Q: The target is bacterial 8-oxo-dGTP diphosphatase: MQPLIVTAAIIGRAGEILITRRPEGKRQGGLWEFPGGKLEGGESPAACLCREIREELDLAIRVDTLFDVVHHRYEWGAVLLLAYRCTPLSATIRNLQVAEHRWVPPEALAGFPFLAADLPLLVRLSQPPAHESSR

The starting nanobody is: QLQLVESGGGLVQPGGSLRLSCEASGFTFTDYHMGWYRQAPGKQRELVAFINKGGSTYYADSVKGRFTISRDNAKNTVYLQMNSLRPEDTAIYYCAAIYITPYSINTYWGKGTPVTVSS

The two are predicted to dock like this:
Amino acid sequence: MQPLIVTAAIIGRAGEILITRRPEGKRQGGLWEFPGGKLEGGESPAACLCREIREELDLAIRVDTLFDVVHHRYEWGAVLLLAYRCTPLSATIRNLQVAEHRWVPPEALAGFPFLAADLPLLVRLSQPPAHESSR
Amino acid sequence: QLQLVESGGGLVQPGGSLRLSCEASGFTFTDYHMGWYRQAPGKQRELVAFINKGGSTYYADSVKGRFTISRDNAKNTVYLQMNSLRPEDTAIYYCAAIYITPYSINTYWGKGTPVTVSS
């Protein structure tokens, strides 16, 4: 069975990263994540991220570089999480499909209870970059 | 055995100050990030202040400029200086120790210390 392809946006502004909290009524409600979603038929990962972030937050983004690819296994199957660094192109964020959003410096991300699938991204963001040319 | 013991909570008038302490034992304190969280009745526990193992700090917007987190690695203790207290700061305050590995984040909690700010 092919893995499910999921995208995540590492949206940076002024040295902080955007994180969002899942609504209480959803699976794993109340936990924090990097926003994004499942790849849908025919779209590129960049198109997926732009669509998901606009739907969830009414935020326009530019998808910049691939940050990481995380393989995560659930009881039901495998997920490939494609995480991209992104730049916000608009100023206002609306909580359309999320309970809450925060801008958080990377060194403080560990203070938030995250989805398990996102933890490798959070750990890598807390370390000196090995592949990145700018910050 | 990992232990976190909070102290310094109590009853205080609006505008007053309190200094919370959290003494840690049973682990290598300098390897851990530390945080203060609070939980008011009927609300979710929220991060108030965070200090990483290197000393960098983060504050919730609601407490910026009023609260200061610090750590004393020689005493295995983290502090929260709370100034200009408001009734909205009333909560149970929890110390947390956070350990990060390449694939996990482990959070250990104290039992909490109550803070009441009443006019």

A: Every structure here, and every gain, loss or tie in binding, is computed rather than measured.

Q: Numbering each chain sequentially, is the P102S candidate worth synthesizing if my goal is tighter binding?

A: No, it is predicted to bind worse. Binder Pro102, in CDR3, only grazes target Val123, yet with serine the binder has no reliable placement. Proline restricts the backbone, so it may help by holding the loop in shape. The starting design remains the reference.

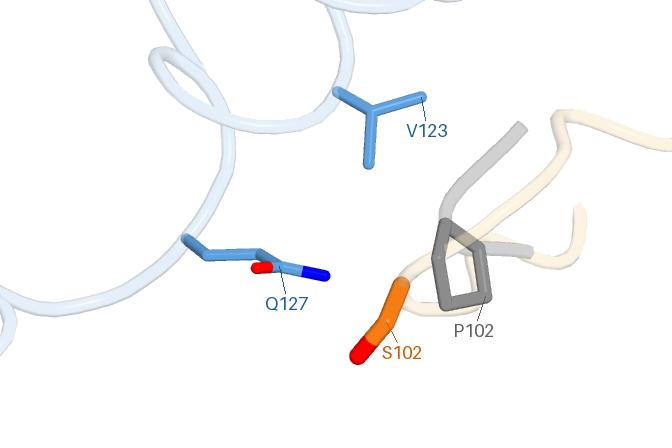
P102S with target Val123 and Gln127, showing the old side chain in gray, the new one in orange and target residues in blue. Each close-up shows one of several predicted models, with close polar atoms joined by dashes; the description keeps to bonds found in a majority of the models.

Q: Is the I100L candidate predicted to bind the target more strongly?

A: Yes, it is predicted to bind far more strongly. In CDR3, Ile100 rests only against target Ala110, whereas Leu100 also reaches the helix residues Leu122 and Val123. Leucine branches farther from the backbone, which probably suits this hydrophobic patch. Binder Ser56 and Pro102 gain packing against target Glu107 and Val123 respectively, while binder Tyr37 and Ile105 lose theirs against Gly111 and Leu122. This candidate becomes the reference.

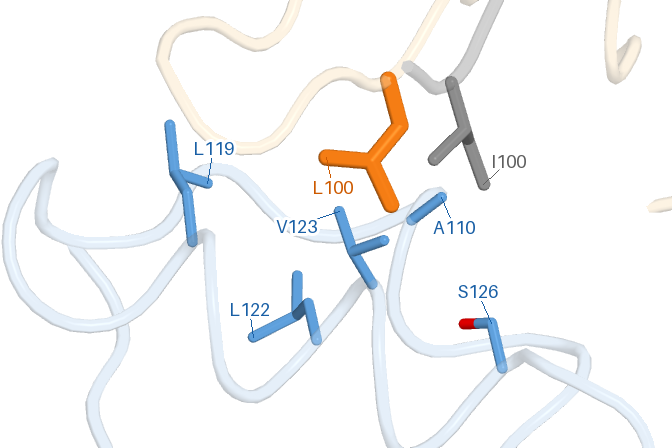
I100L with target Ala110, Leu119, Leu122, Val123 and Ser126.

Q: Would the I98D candidate bind the target less well than the reference?

A: Yes, far less well, by prediction. Ile98 in CDR3 lies against target Ala110, and with aspartate no convincing complex emerges. A likely reason is the cost of pulling a charged group out of water to face a methyl group.

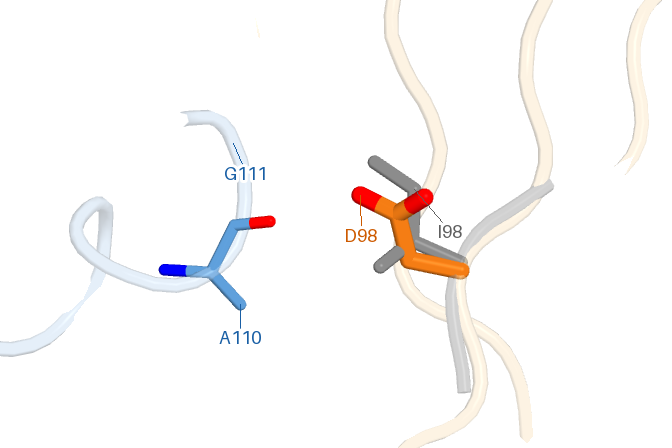
I98D laid onto the reference's pose, with target Ala110 and Gly111.

Q: Assess whether S104R damages binding to the target.

A: It does; predicted binding suffers. Serine and arginine at this CDR3 position both just brush target Leu119. The larger, charged side chain gains nothing, but the contacts don't explain the decline.

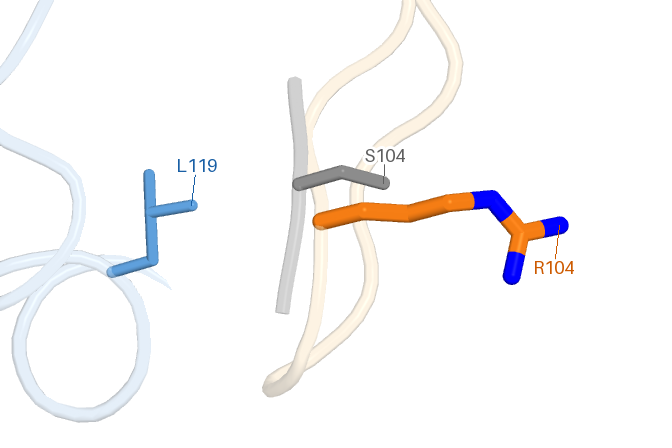
S104R with target Leu119.

Q: Quick question: does N52K make the binder bind the target better?

A: No, it is expected to bind worse. Asn52 in CDR2 hardly meets target Glu107, while lysine lies against it and forms a salt bridge. However, the binder also sits differently on the target, so the new charge pair may come at the expense of the overall fit.

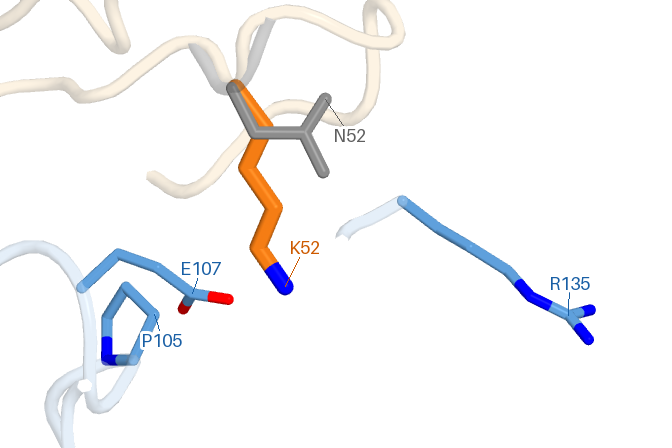
N52K with the old binder laid onto the new pose, showing target Pro105, Glu107 and Arg135.

Q: Hypothetically, would Y58D make this binder worse at binding the target or better?

A: Much worse, in the prediction. Tyr58 in CDR2 covers target Val104, Pro105, Ala108 and Phe112. Aspartate keeps only Pro105 and Ala108, and comes close to target Glu16. Repulsion between those two negative charges may be the problem, and new packing of binder His33 against target Ala110 does not compensate.

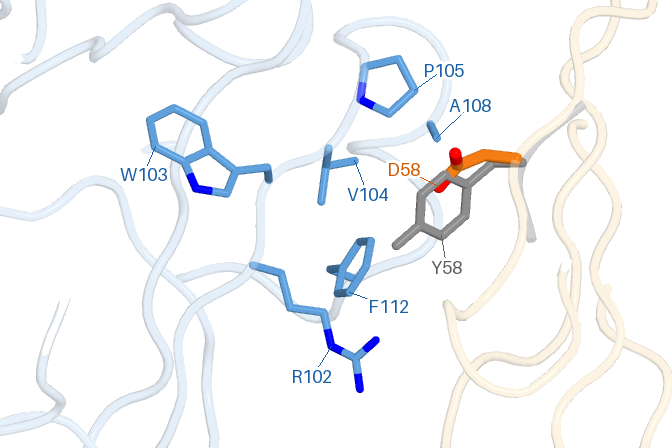
Y58D with target Val104, Pro105, Ala108 and Phe112.

Q: Is F50S worth synthesizing if I want tighter binding?

A: No, it is modelled as a weaker binder. The ring of Phe50 in CDR2 spans target Ala108, Ala110 and Gly111, while serine scarcely reaches Ala108. Such small target residues probably need a broad nonpolar partner to cover them. Binder Tyr37 regains its packing against target Gly111, but that is not enough.

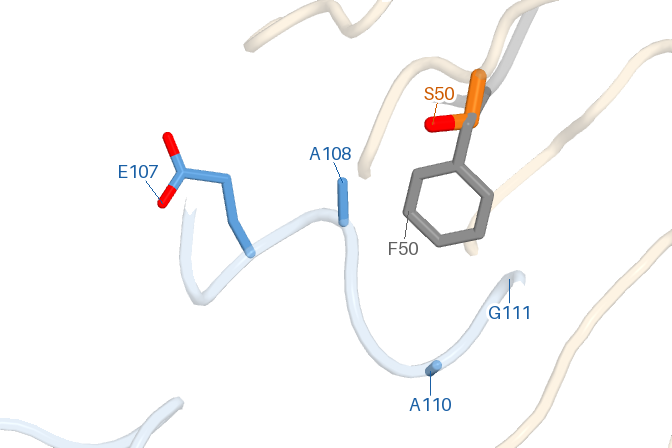
F50S with target Glu107, Ala108, Ala110 and Gly111.

Q: Is the S56L candidate predicted to bind more strongly?

A: No, its predicted binding is far weaker. Ser56 in CDR2 sits against target Glu107, and with leucine the binder's position becomes uncertain. A bulky, greasy side chain may fit poorly beside that carboxylate.

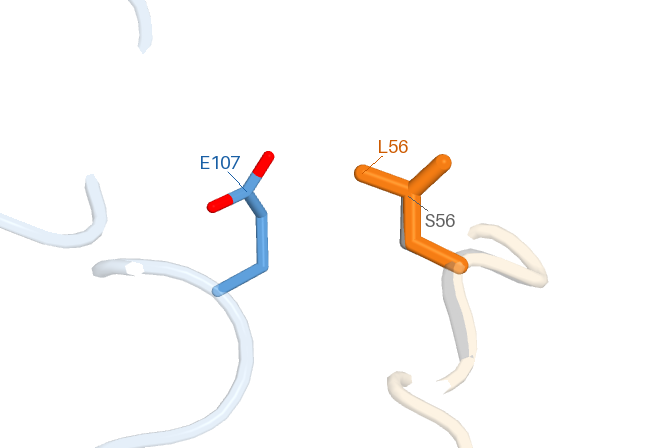
S56L laid onto the reference's pose, with target Glu107.

Q: Would I98P bind less well than the reference?

A: Yes, it is expected to bind less well. Proline keeps this CDR3 position's contact with target Ala110, but binder Phe50 loses its own. Packing against target Glu107 passes from binder Ser56 to Asn52, and binder Tyr37 settles against target Gly111. Proline has no backbone NH and may distort the base of the loop.

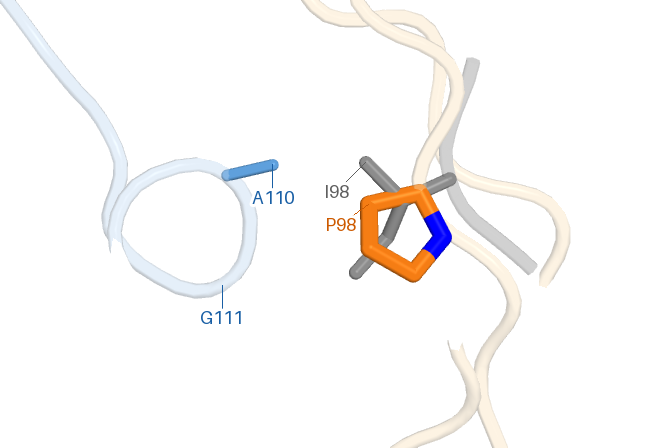
I98P with target Ala110 and Gly111.

Q: Assess whether the change H33M damages binding.

A: It does; computed binding suffers badly. His33 in CDR1 only skims target Ala110, whereas methionine presses against it, and binder Asn52 gains packing with target Glu107. These added contacts leave the large drop unexplained.

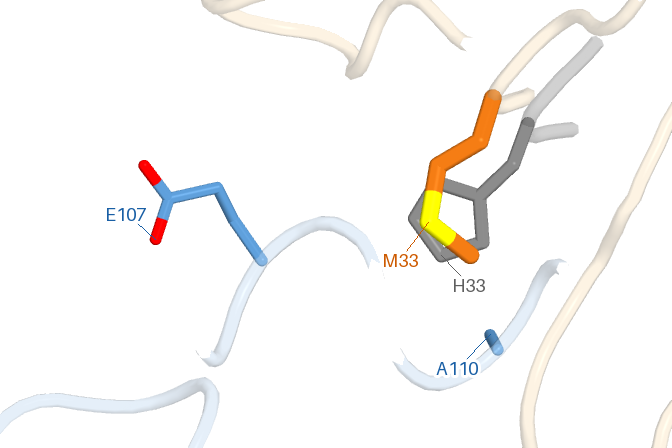
H33M with target Glu107 and Ala110.

Q: Quick question: does I105M make the binder bind better?

A: Yes, predicted binding goes up. In the reference, Ile105 in CDR3 contacts target Leu119; methionine keeps that and adds Ala110, plausibly because its longer, flexible chain can span both. Binder His33 now also rests on Ala110, while binder Ile98 loses that contact, and binder Asn52 gains a hydrogen bond to the backbone of target Glu107. The reference now carries I100L and I105M.

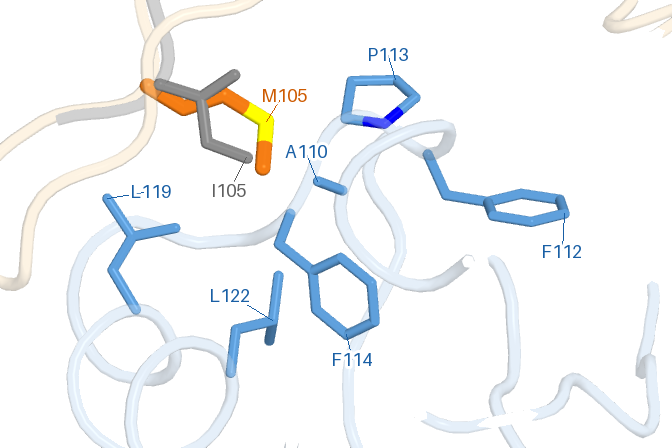
I105M with target Ala110, Phe112, Pro113, Phe114, Leu119 and Leu122.

Q: Hypothetically, would H33W make binding worse or better?

A: Far worse, as modelled. Tryptophan at this CDR1 position meets target Ala110 just as histidine does, but binder Asn52 loses its hydrogen bond to the target's Glu107 backbone. Since methionine also fares badly here, histidine's compact size or polarity may matter more than packing.

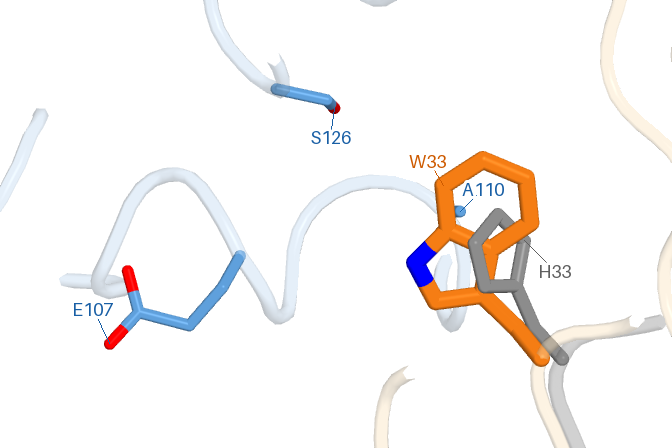
H33W with target Glu107, Ala110 and Ser126.

Q: Is the M105E candidate worth synthesizing for tighter binding?

A: No, it is predicted to bind far worse. Met105 in CDR3 bridges target Ala110 and Leu119, and glutamate leaves no trustworthy binding arrangement. The two side chains have similar reach, so charge against a nonpolar surface is the likely cause.

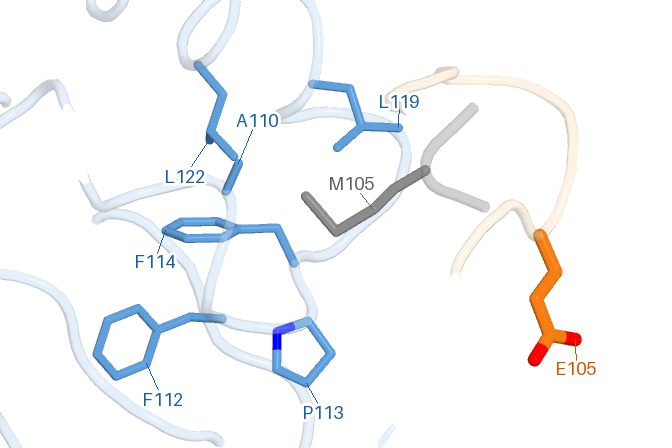
M105E laid onto the reference's pose, with target Ala110, Phe114, Leu119 and Leu122.

Q: Is Y103F predicted to bind the target more strongly?

A: No, the prediction is comparable. Either ring at this CDR3 position makes only glancing contact with target Leu119, suggesting that the hydroxyl contributes little. The reference keeps Tyr103.

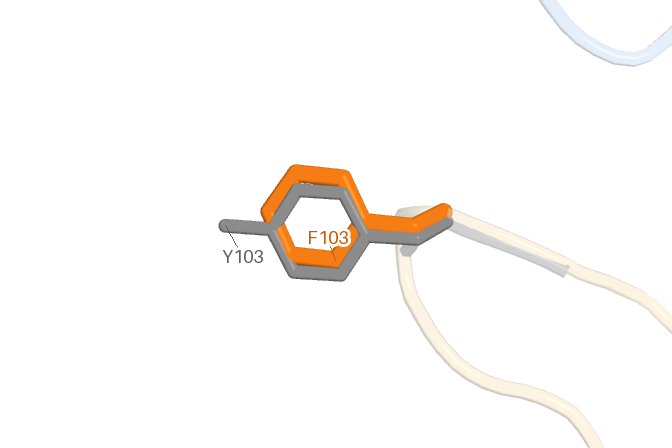
Y103F, with no target residue close enough to be drawn.

Q: Would Y58D, now combined with Met105, bind less well than the reference?

A: No, it is predicted to bind about as well. Aspartate in CDR2 again keeps target Pro105 and Ala108 and loses Val104 and Phe112, but this time shows no close approach to target Glu16. That suggests the earlier penalty owes more to repulsion than to lost packing. The reference keeps Tyr58.

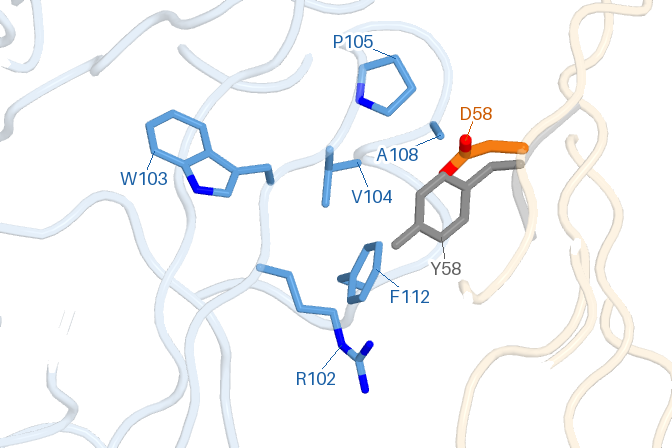
Y58D in the Met105 binder, with target Val104, Pro105, Ala108 and Phe112.

Q: Which candidate is best overall?

A: The one carrying I100L and I105M, which is predicted to bind far better than the start: QLQLVESGGGLVQPGGSLRLSCEASGFTFTDYHMGWYRQAPGKQRELVAFINKGGSTYYADSVKGRFTISRDNAKNTVYLQMNSLRPEDTAIYYCAAIYLTPYSMNTYWGKGTPVTVSS

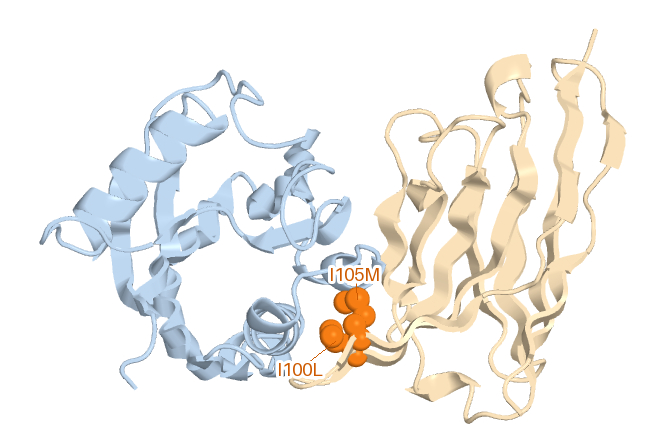
The whole final complex, with the target pale blue, the binder pale orange and the side chains changed by I100L and I105M as orange spheres.

Q: What does this target want from a binder?

A: The predictions favor well-shaped nonpolar side chains in CDR3: Leu100 against target Leu122 and Val123, Met105 across Ala110 and Leu119, and a rigid Pro102 beside Pro120 and Val123. They also favor a broad ring at binder Phe50, over target Ala108, Ala110 and Gly111.

Around these, they favor keeping the binder's modest polar residues, with His33 on target Ala110, and Asn52 and Ser56 at target Glu107. The framework adds modelled hydrogen bonds from Tyr37 to the target's Gly111 backbone and from Gln44 to target Glu24, plus packing from Leu47 against target Gly111 and Phe112, though no candidate tests these. Binder Tyr103 can spare its hydroxyl, while the effect of aspartate in place of Tyr58 depends on the rest of the design.

The predictions argue against acidic residues at binder positions 98 and 105, proline at 98, arginine at 104, lysine at 52, serine at 50 or 102, and larger hydrophobic side chains at 33 and 56. An extra contact, even a salt bridge, is not by itself enough to improve predicted binding.